A binder for this site on a nitroreductase family deazaflavin-dependent oxidoreductase from Actinospicaceae had two kinds of chemistry to satisfy. The surface offered a long spread of greasy side chains across helices, strands and loops, but among them lay charged groups and exposed backbone, which are costly to cover without a polar partner.

Target sequence: MRITRLVPARLIGGKYASAIGRRVFPPVDTALQRATRGRASLTRAIGMRLLMLETIGRRSGEPRVTPLIFATQDSDFVVVGSNWGQAHNPAWALNLVANPDAVATLDGERIPVRARRLTEQERAEVWPLMLEVYPAYDEYARRVQASSGREIMVFRLERA

The starting design was a 93-residue minibinder with three helices: GKIAQEIKNIFQILQIKIAMHVHPLLDKKARDKLTKELGKLVNQLDETYEKYEDAPDDDVKKLDEMMEIMLKDFGSFVKNVLAIIAQNNKEHE

Structure prediction before any mutation:
Amino acid sequence: MRITRLVPARLIGGKYASAIGRRVFPPVDTALQRATRGRASLTRAIGMRLLMLETIGRRSGEPRVTPLIFATQDSDFVVVGSNWGQAHNPAWALNLVANPDAVATLDGERIPVRARRLTEQERAEVWPLMLEVYPAYDEYARRVQASSGREIMVFRLERA
Amino acid sequence: GKIAQEIKNIFQILQIKIAMHVHPLLDKKARDKLTKELGKLVNQLDETYEKYEDAPDDDVKKLDEMMEIMLKDFGSFVKNVLAIIAQNNKEHE
Repeated sequence: MRITRLVPARLIGGKYASAIGRRVFPPVDTALQRATRGRASLTRAIGMRLLMLETIGRRSGEPRVTPLIFATQDSDFVVVGSNWGQAHNPAWALNLVANPDAVATLDGERIPVRARRLTEQERAEVWPLMLEVYPAYDEYARRVQASSGREIMVFRLERA
Repeated sequence: GKIAQEIKNIFQILQIKIAMHVHPLLDKKARDKLTKELGKLVNQLDETYEKYEDAPDDDVKKLDEMMEIMLKDFGSFVKNVLAIIAQNNKEHE
């Protein structure tokens, strides 16, 4: 099986990463490719890098790592706290509000960052960039508005 | 511990990849159904992780229990996504 740069699976070589890679990836990938006539593949990684964001848990003080969709802006990263359209904020976003110092890992490189929550105007300015990366953000925003009405937090992760 | 976090992250990476590949292939009705399934899965993964996050990396029994729960929830999610795709395909053939 060929898995594109899954940081935890290859770097750690753990029992669980290996089992998931053998028991889950191939049958799911095959089923998805069949159902979508080859347009969806778990192993196709071109243009689909994910950021592993390490934040400090706001209650526990312990590190928490979350995979995120991201965009680049200059040398910084932009991430969206849509939480799949759920009414509540994702924990990683709340952690960044409490402690903006974080570590972003991309392609195995650990990059210390400091999160800056974007203003409403700045959010509006970068929103088209985020939609180019993942158009579903508009649908998540509509769902959030219809439920809790919370403002979806957007952060710029500035290299420290 | 760290292994519990790794287990959850692998499933969350899979969730993201499925969502990004499948979402643009669906009409609006099917995308609404997919979004509901994505939200259900993320809540299930978070709930399970919270129960096991303190498991030491050498507590094989607790980590195995966590993995089996996540496998079951993820399997249900995949089954439902495939059904959504199949229905979307029928309505556009």

All structures and binding effects described here were predicted by computer, and none was measured. Each step applied a set of swaps to the running best binder, initially the starting design.

## Step 1: Two phenylalanines

With isoleucine 10 to phenylalanine and alanine 19 to phenylalanine, computed binding went down. On the binder's first helix, position 10 kept the target's Ile20 but lost Ala17, while position 19 left the target's Trp84 for Tyr134 and Ala136. The rings may have been too bulky to sit where the smaller side chains had.

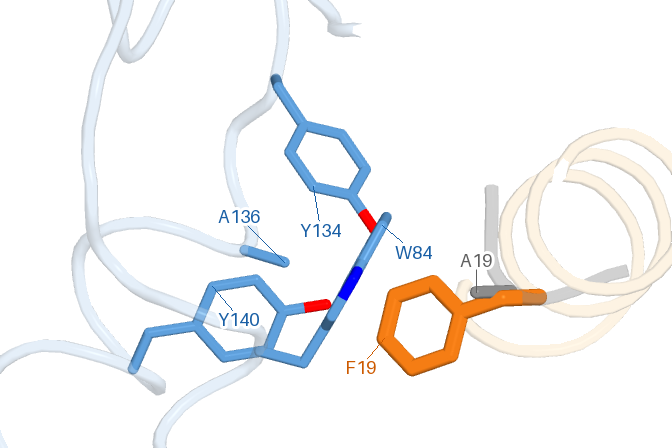
Alanine 19 to phenylalanine, with the old side chain gray, the new one orange, and target residues including Trp84, Tyr134 and Ala136 blue. Only one of the repeated predictions is pictured each time, with dashes for its possible hydrogen bonds; some don't hold up in repeat predictions, and the text doesn't count them.

## Step 2: Along the third helix

Aspartate 64 to isoleucine and leucine 82 to tyrosine sent computed binding far down. The binder's Asp64 had formed a salt bridge with the target's Lys15 and a hydrogen bond with Tyr16, and its Leu82 had rested against the target's Ala31 and Leu32. The variant could not be placed reliably, so lost polarity and added bulk were only possible causes.

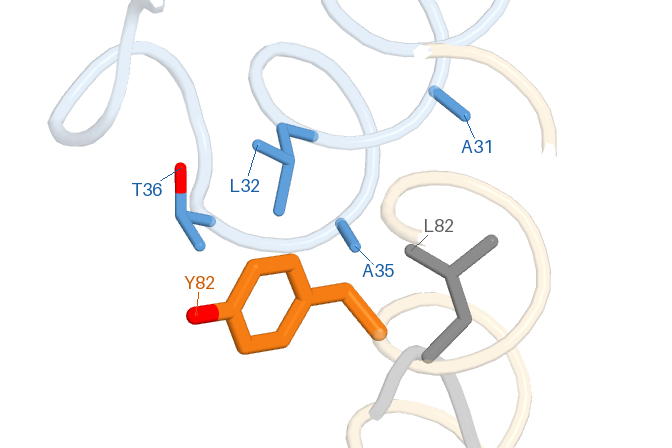
Leucine 82 to tyrosine, overlaid on the earlier pose near the target's Ala31 and Leu32.

## Step 3: Positions 6 and 23

Glutamate 6 to leucine and histidine 23 to lysine left computed binding about level. The binder's Leu6 reached the target's Gly13, and its Lys23 replaced a hydrogen bond to the target's Glu139 with a salt bridge while also touching Tyr140. The extra contacts brought no clear benefit, and neither swap was kept.

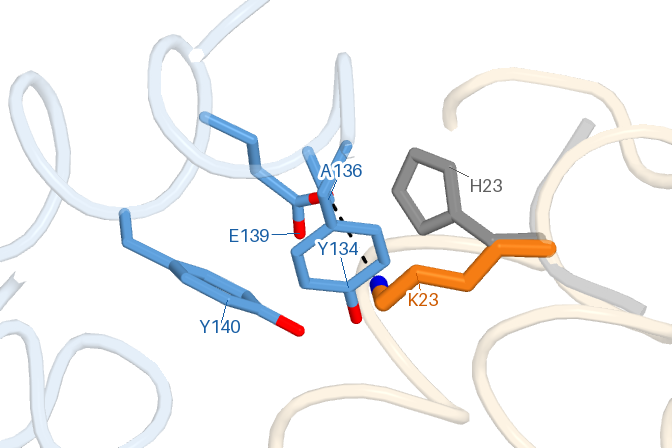
Histidine 23 to lysine beside the target's Ala136, Glu139 and Tyr140.

## Step 4: A glycine and a leucine

Computed binding went down sharply with valine 22 to glycine and aspartate 64 to leucine, and no dependable complex emerged. The binder's Val22 had only grazed the target's Leu32 and Ala40, but glycine can loosen a helix. Leucine also put a hydrocarbon where an acid had faced the target's Lys15, echoing step 2.

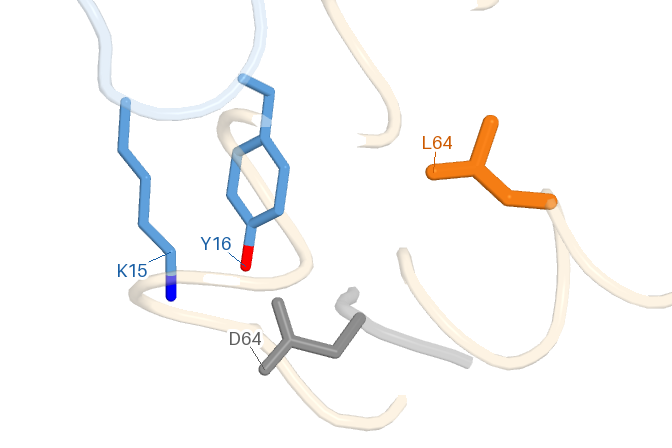
Aspartate 64 to leucine, overlaid on the earlier pose by the target's Lys15 and Tyr16.

## Step 5: First and third helices

Glutamine 12 to threonine, isoleucine 18 to tyrosine, glutamate 68 to tyrosine and leucine 71 to glutamate together drove computed binding far down. The first two positions had touched the target's Pro67 and Leu32, respectively. The binder's Glu68 had paired with the target's Arg23, and its Leu71 had brushed the target's Arg23 and Val24. Without a trustworthy model, the loss could not be traced to one swap.

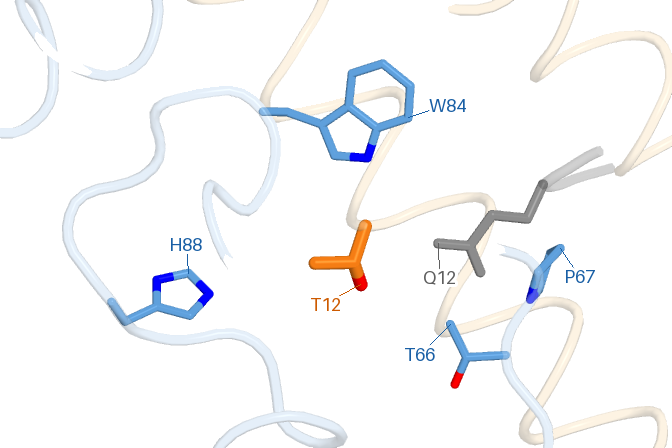
Glutamine 12 to threonine, overlaid on the earlier pose near the target's Pro67 and Trp84.

## Step 6: Positions 16 and 38

After isoleucine 16 to tyrosine and leucine 38 to valine, computed binding went down steeply. The binder's Ile16 had nestled among the target's Leu50, Pro67, Ile69 and Trp84, and its Leu38 had met the same tryptophan. The new arrangement was uncertain, but tyrosine may have crowded this hydrophobic cluster while valine fell short of it.

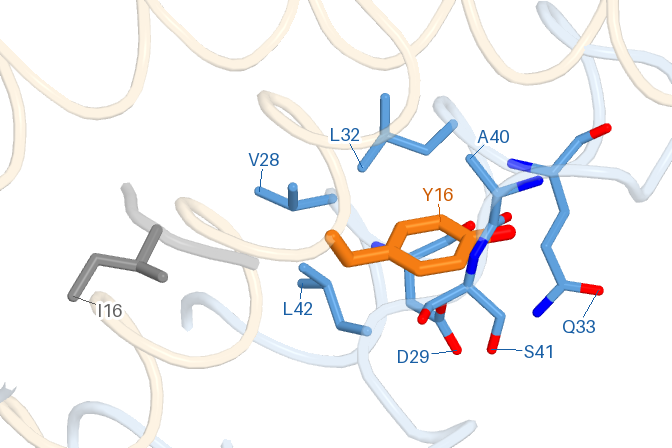
Isoleucine 16 to tyrosine, overlaid on the earlier pose, with the target's Val28, Leu32, Ala40 and Leu42.

## Step 7: Positions 21 and 86

Histidine 21 to leucine with alanine 86 to aspartate took computed binding far down, leaving no reliable placement. The binder's His21 had lain against the target's Ala40 and Met48 and hydrogen-bonded to the backbone of Ser41. A leucine side chain cannot make that bond, a plausible cause since the binder's Ala86 had no consistent target contact.

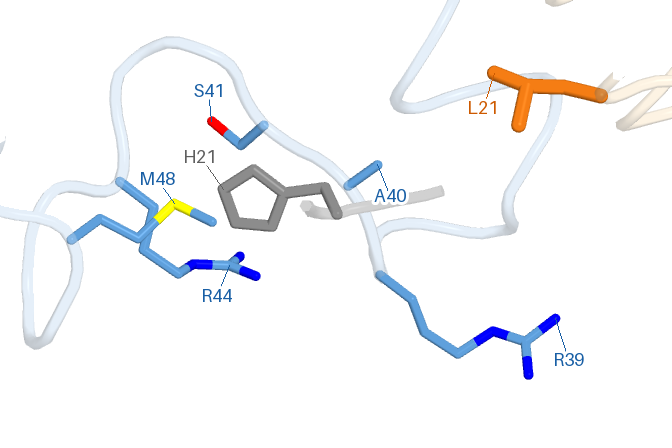
Histidine 21 to leucine, overlaid on the earlier pose beside the target's Ala40, Ser41 and Met48.

## Step 8: Position 21 in other company

The next swaps were histidine 21 to leucine, aspartate 32 to glutamate, lysine 36 to aspartate and alanine 55 to valine, and computed binding again went far down. The binder's Asp32 had paired with the target's Arg143, its Lys36 had grazed that arginine, and its Ala55 had no steady partner. No credible complex was available, but the leucine shared with step 7 was the natural suspect.

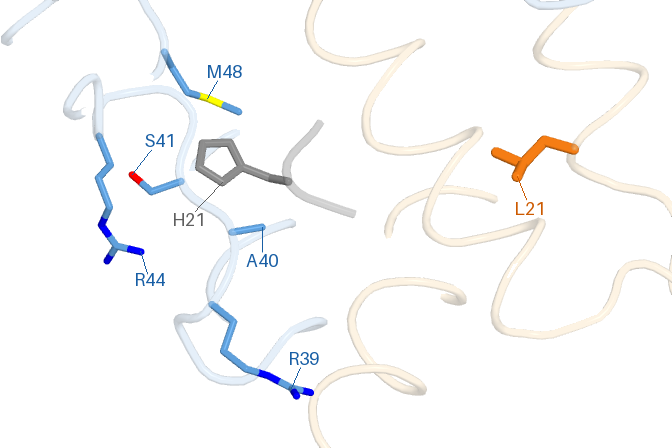
Histidine 21 to leucine, superimposed on the earlier pose with the target's Arg39, Ser41 and Arg44.

## Step 9: Positions 6, 14, 42 and 53

Glutamate 6 to phenylalanine, leucine 14 to serine, valine 42 to asparagine and glutamate 53 to aspartate made computed binding go up, and this variant became the running best. The binder's Phe6 covered the target's Gly13 and Ala17, small residues that leave room for a ring. Its Ser14 largely withdrew from the target's Phe25, its Asn42 stayed against the target's Trp84, and its Asp53 preserved a salt bridge to the target's Arg64.

Elsewhere, the binder's Val60 picked up the target's Ile12. The new ring was the most visible addition, but no single swap could claim the gain.

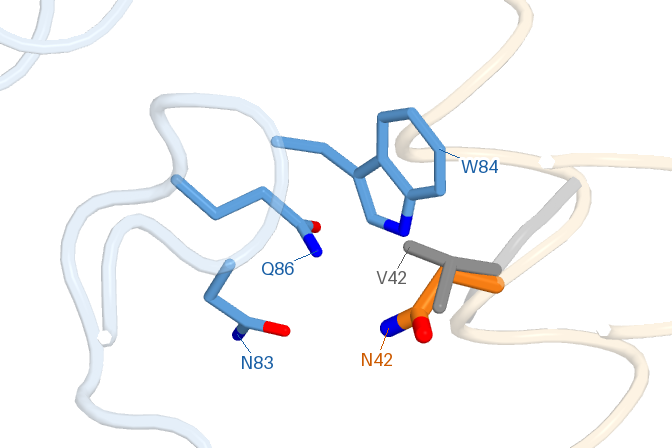
Valine 42 to asparagine beside the target's Asn83, Trp84 and Gln86.

## Step 10: Tyrosines and basic residues

Computed binding went down with isoleucine 10 to tyrosine, isoleucine 13 to tyrosine, lysine 17 to arginine and arginine 31 to histidine. The binder's Tyr10 added the target's Phe25, and its Arg17 exchanged contact with the target's Met48 for hydrogen bonds to the backbone of Leu42 and Arg44. However, its Tyr13 lost the target's Met52 and Pro67, and binder positions 23 and 31 lost a hydrogen bond and a faint contact with the target's Glu139. Poorer packing at position 13 may have outweighed the additions.

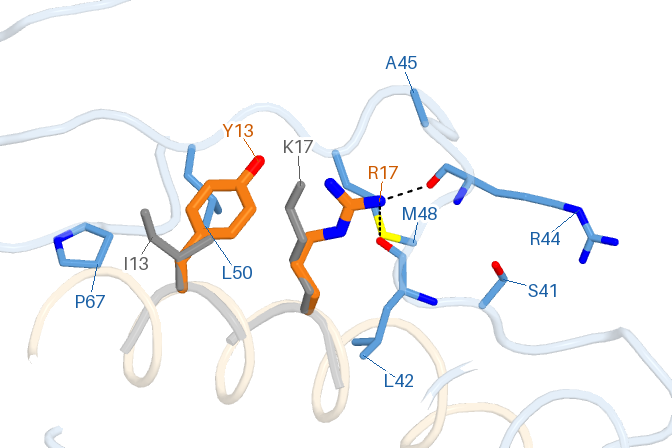
Lysine 17 to arginine and isoleucine 13 to tyrosine among the target's Leu42, Arg44, Leu50 and Pro67.

## Step 11: Positions 9 and 23

Asparagine 9 to leucine and histidine 23 to valine brought computed binding down. Binder position 9 lost its hydrogen bond to the backbone of the target's Val65 and shifted from Met52 to Pro67. Position 23 gained the target's Tyr134 but lost its bond to Glu139. The greasy contacts apparently did not repay what was given up.

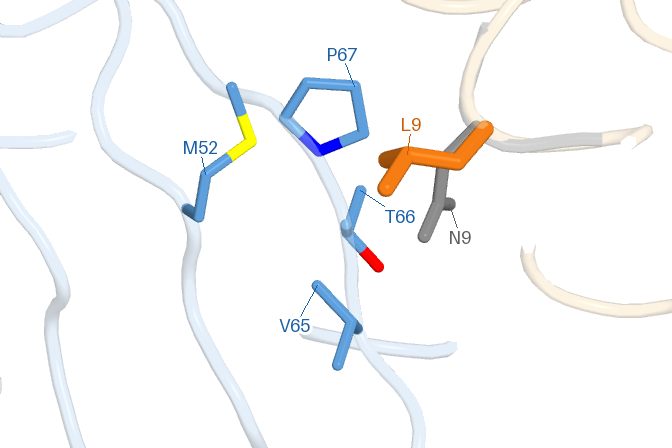
Asparagine 9 to leucine near the target's Met52, Val65 and Pro67.

## Step 12: An amide and an acid

With histidine 21 to glutamine and lysine 36 to aspartate, computed binding went up, and both swaps joined the running best. The binder's Gln21 kept the hydrogen bond to the backbone of the target's Ser41, stayed against Ala40 and traded Ile46 for Met48. One helical turn away, the binder's Lys17 gained bonds to the backbone of the target's Ala45 and Met48.

On the second helix, Asp36 formed a salt bridge with the target's Arg143, where lysine had offered a like charge and no steady contact. Either swap could have helped. Asp36 had also appeared in step 8, a reminder that a losing combination does not condemn every member.

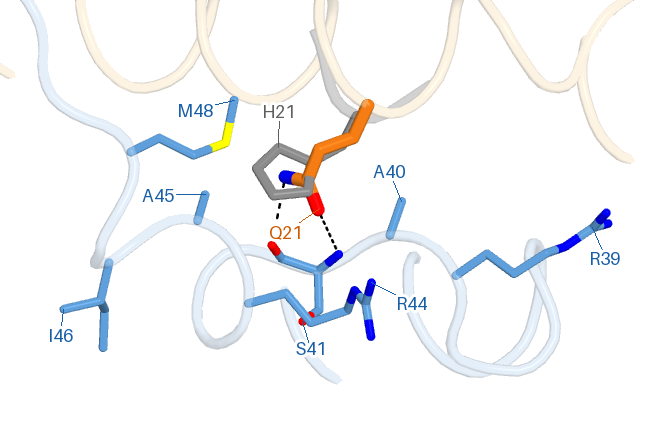
Histidine 21 to glutamine beside the target's Ala40, Ser41 and Met48.

## Step 13: Positions 23 and 78

Computed binding held roughly steady after histidine 23 to asparagine and valine 78 to isoleucine, so the running best stood. The binder's Asn23 scarcely reached the target's Ala136, which histidine had covered, while its Ile78 met the target's Val28 as valine had. The salt bridge from the binder's Asp32 to the target's Arg143 also disappeared without evident cost.

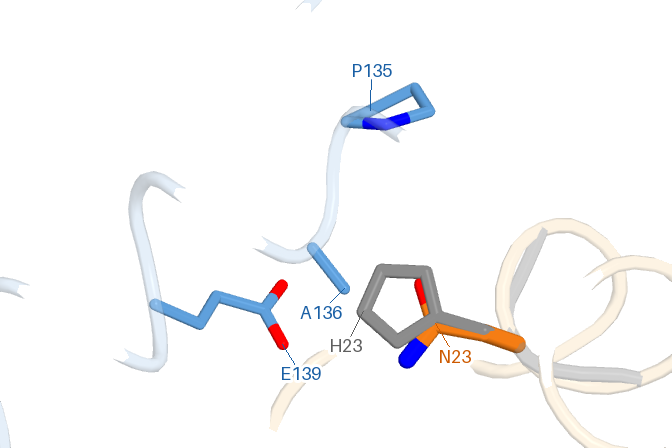
Histidine 23 to asparagine near the target's Pro135, Ala136 and Glu139.

## Step 14: Third helix and tail

Leucine 63 to methionine, aspartate 64 to glutamate, valine 78 to isoleucine and glutamate 93 to tryptophan made little difference to computed binding and were not kept. The binder's Met63 and Ile78 retained the target's Tyr16 and Val28, and its Trp93 found the target's Arg37. Its Glu64 lost the salt bridge to the target's Lys15 and the hydrogen bonds to Tyr16. Set beside steps 2 and 4, this suggested that staying polar at position 64 mattered more than those particular bonds.

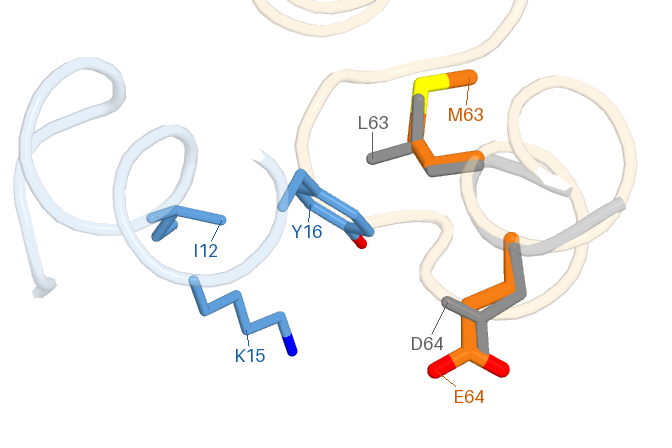
Aspartate 64 to glutamate and leucine 63 to methionine by the target's Ile12, Lys15 and Tyr16.

## Step 15: Two aspartates

Aspartate 32 to asparagine and aspartate 57 to tyrosine left computed binding essentially unchanged. The binder's Asn32 gave up the salt bridge to the target's Arg143 but also removed a like charge near Glu139, effects that may have cancelled. Its loop residue Tyr57 bonded to the backbone of the target's Arg5 and Val7 and settled against Ala9 and Ile12, yet the variant did not displace the running best.

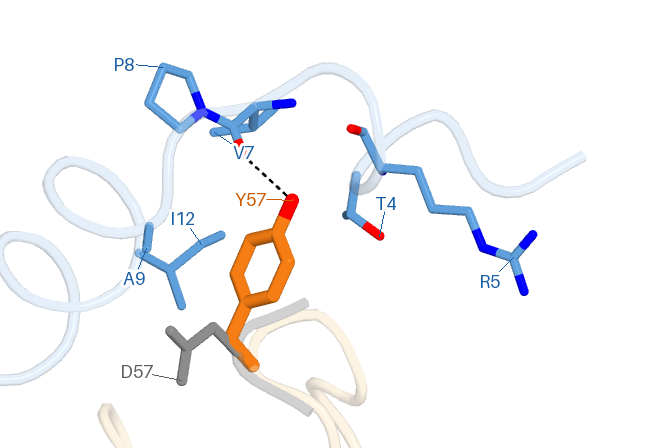
Aspartate 57 to tyrosine near the target's Arg5, Val7, Ala9 and Ile12.

## Step 16: Longer acids

Computed binding hardly moved with aspartate 32 to glutamate and aspartate 53 to glutamate, and neither was carried forward. The binder's Glu32 kept a backbone hydrogen bond with the target's Arg143 but lost the salt bridge, while its Glu53 still paired with the target's Arg64. Either acid seemed to serve at position 53, making it an unlikely source of the gain in step 9.

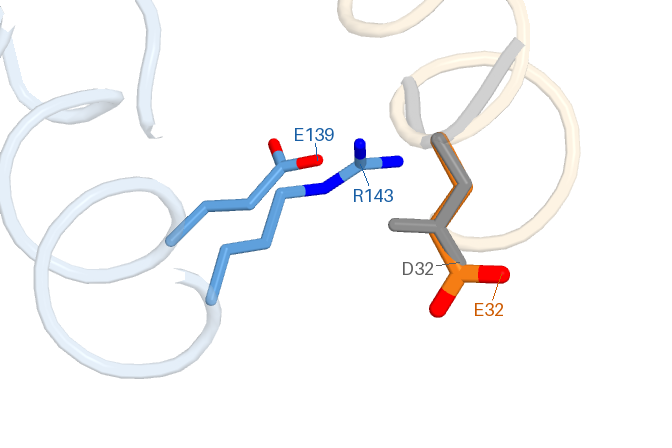
Aspartate 32 to glutamate beside the target's Glu139 and Arg143.

## Step 17: Two leucines

After aspartate 58 to leucine and valine 78 to leucine, computed binding stayed about where it was, and both swaps were set aside. Binder position 58, in a loop, went from brushing the target's Ile12 to resting on Pro8. Position 78 again met the target's Val28, which appeared to accept any of the three branched hydrocarbons tried.

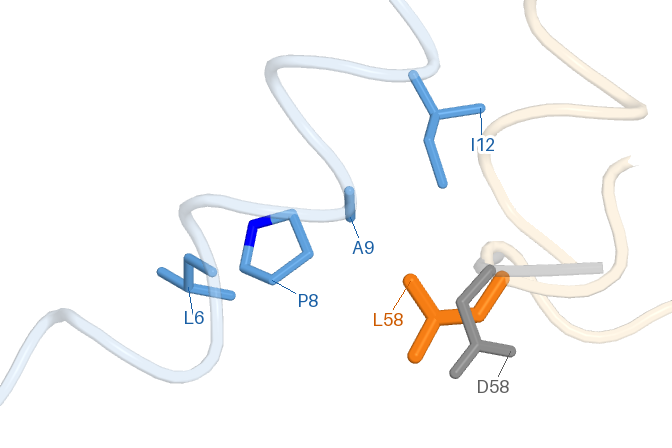
Aspartate 58 to leucine near the target's Pro8, Ala9 and Ile12.

## Step 18: Positions 5, 6, 60 and 74

Glutamine 5 to arginine, phenylalanine 6 to valine, valine 60 to leucine and phenylalanine 74 to methionine gave about the same computed binding and were not adopted. The binder's Arg5 lost a hydrogen bond to the backbone of the target's Val65, but its Lys8 supplied one. Its Val6 lost the target's Gly13 and Ala17, its Met74 only skimmed the target's Val24, and its Leu60 kept a backbone bond with the target's Tyr16. New contacts, including a hydrogen bond from the binder's Asn42 to the target's Trp84, may have compensated.

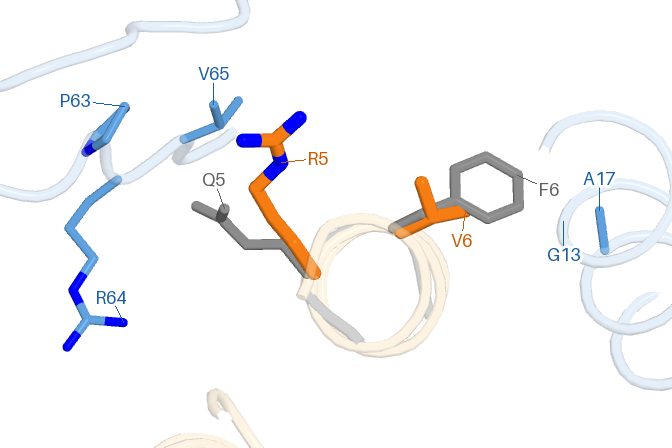
Glutamine 5 to arginine and phenylalanine 6 to valine with the target's Gly13, Ala17, Arg64 and Val65.

## The resulting design

The best design overall came from step 12, with computed binding far above the start. It carried Phe6, Ser14, Asn42 and Asp53 from step 9, plus Gln21 and Asp36.

Final sequence: GKIAQFIKNIFQISQIKIAMQVHPLLDKKARDKLTDELGKLNNQLDETYEKYDDAPDDDVKKLDEMMEIMLKDFGSFVKNVLAIIAQNNKEHE

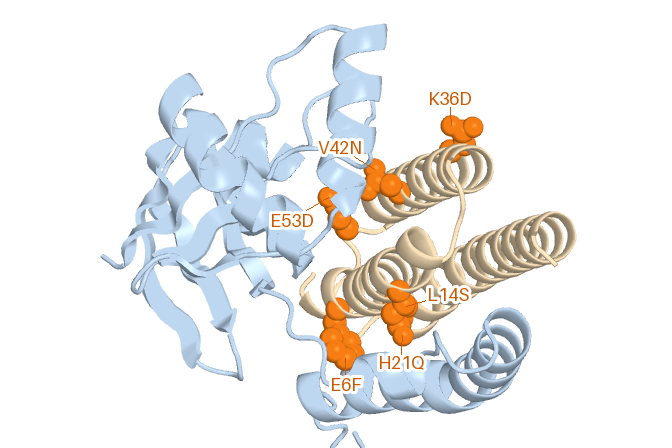
The whole final complex, with the target pale blue, the binder pale orange and side chains that differ from the start as orange spheres.

## What this target wants

The predictions favored a first helix with compact hydrophobic side chains: Ile10 against the target's Ala17 and Ile20, Ile13 and Ile16 against the target's Leu50 and Pro67, and Ala19 against the target's Trp84. Every variant with an aromatic ring at one of these positions lost ground, though always alongside other swaps.

They also favored hydrogen-bonding side chains opposite exposed backbone, with the binder's Asn9 at the target's Val65 and its Gln21 at the target's Ser41. The best design set acids at binder positions 36, 53, 64 and 68, facing the target's Arg143, Arg64, Lys15 and Arg23, respectively. On this evidence, leucine at positions 9 and 21 and greasy side chains at 64 are best avoided.

Binder positions 6, 23, 32 and 78 were more forgiving, and extra contacts from loop and tail brought no clear predicted gain. Overall, the models preferred snug aliphatic packing, with polar partners kept wherever the target presented backbone or charge.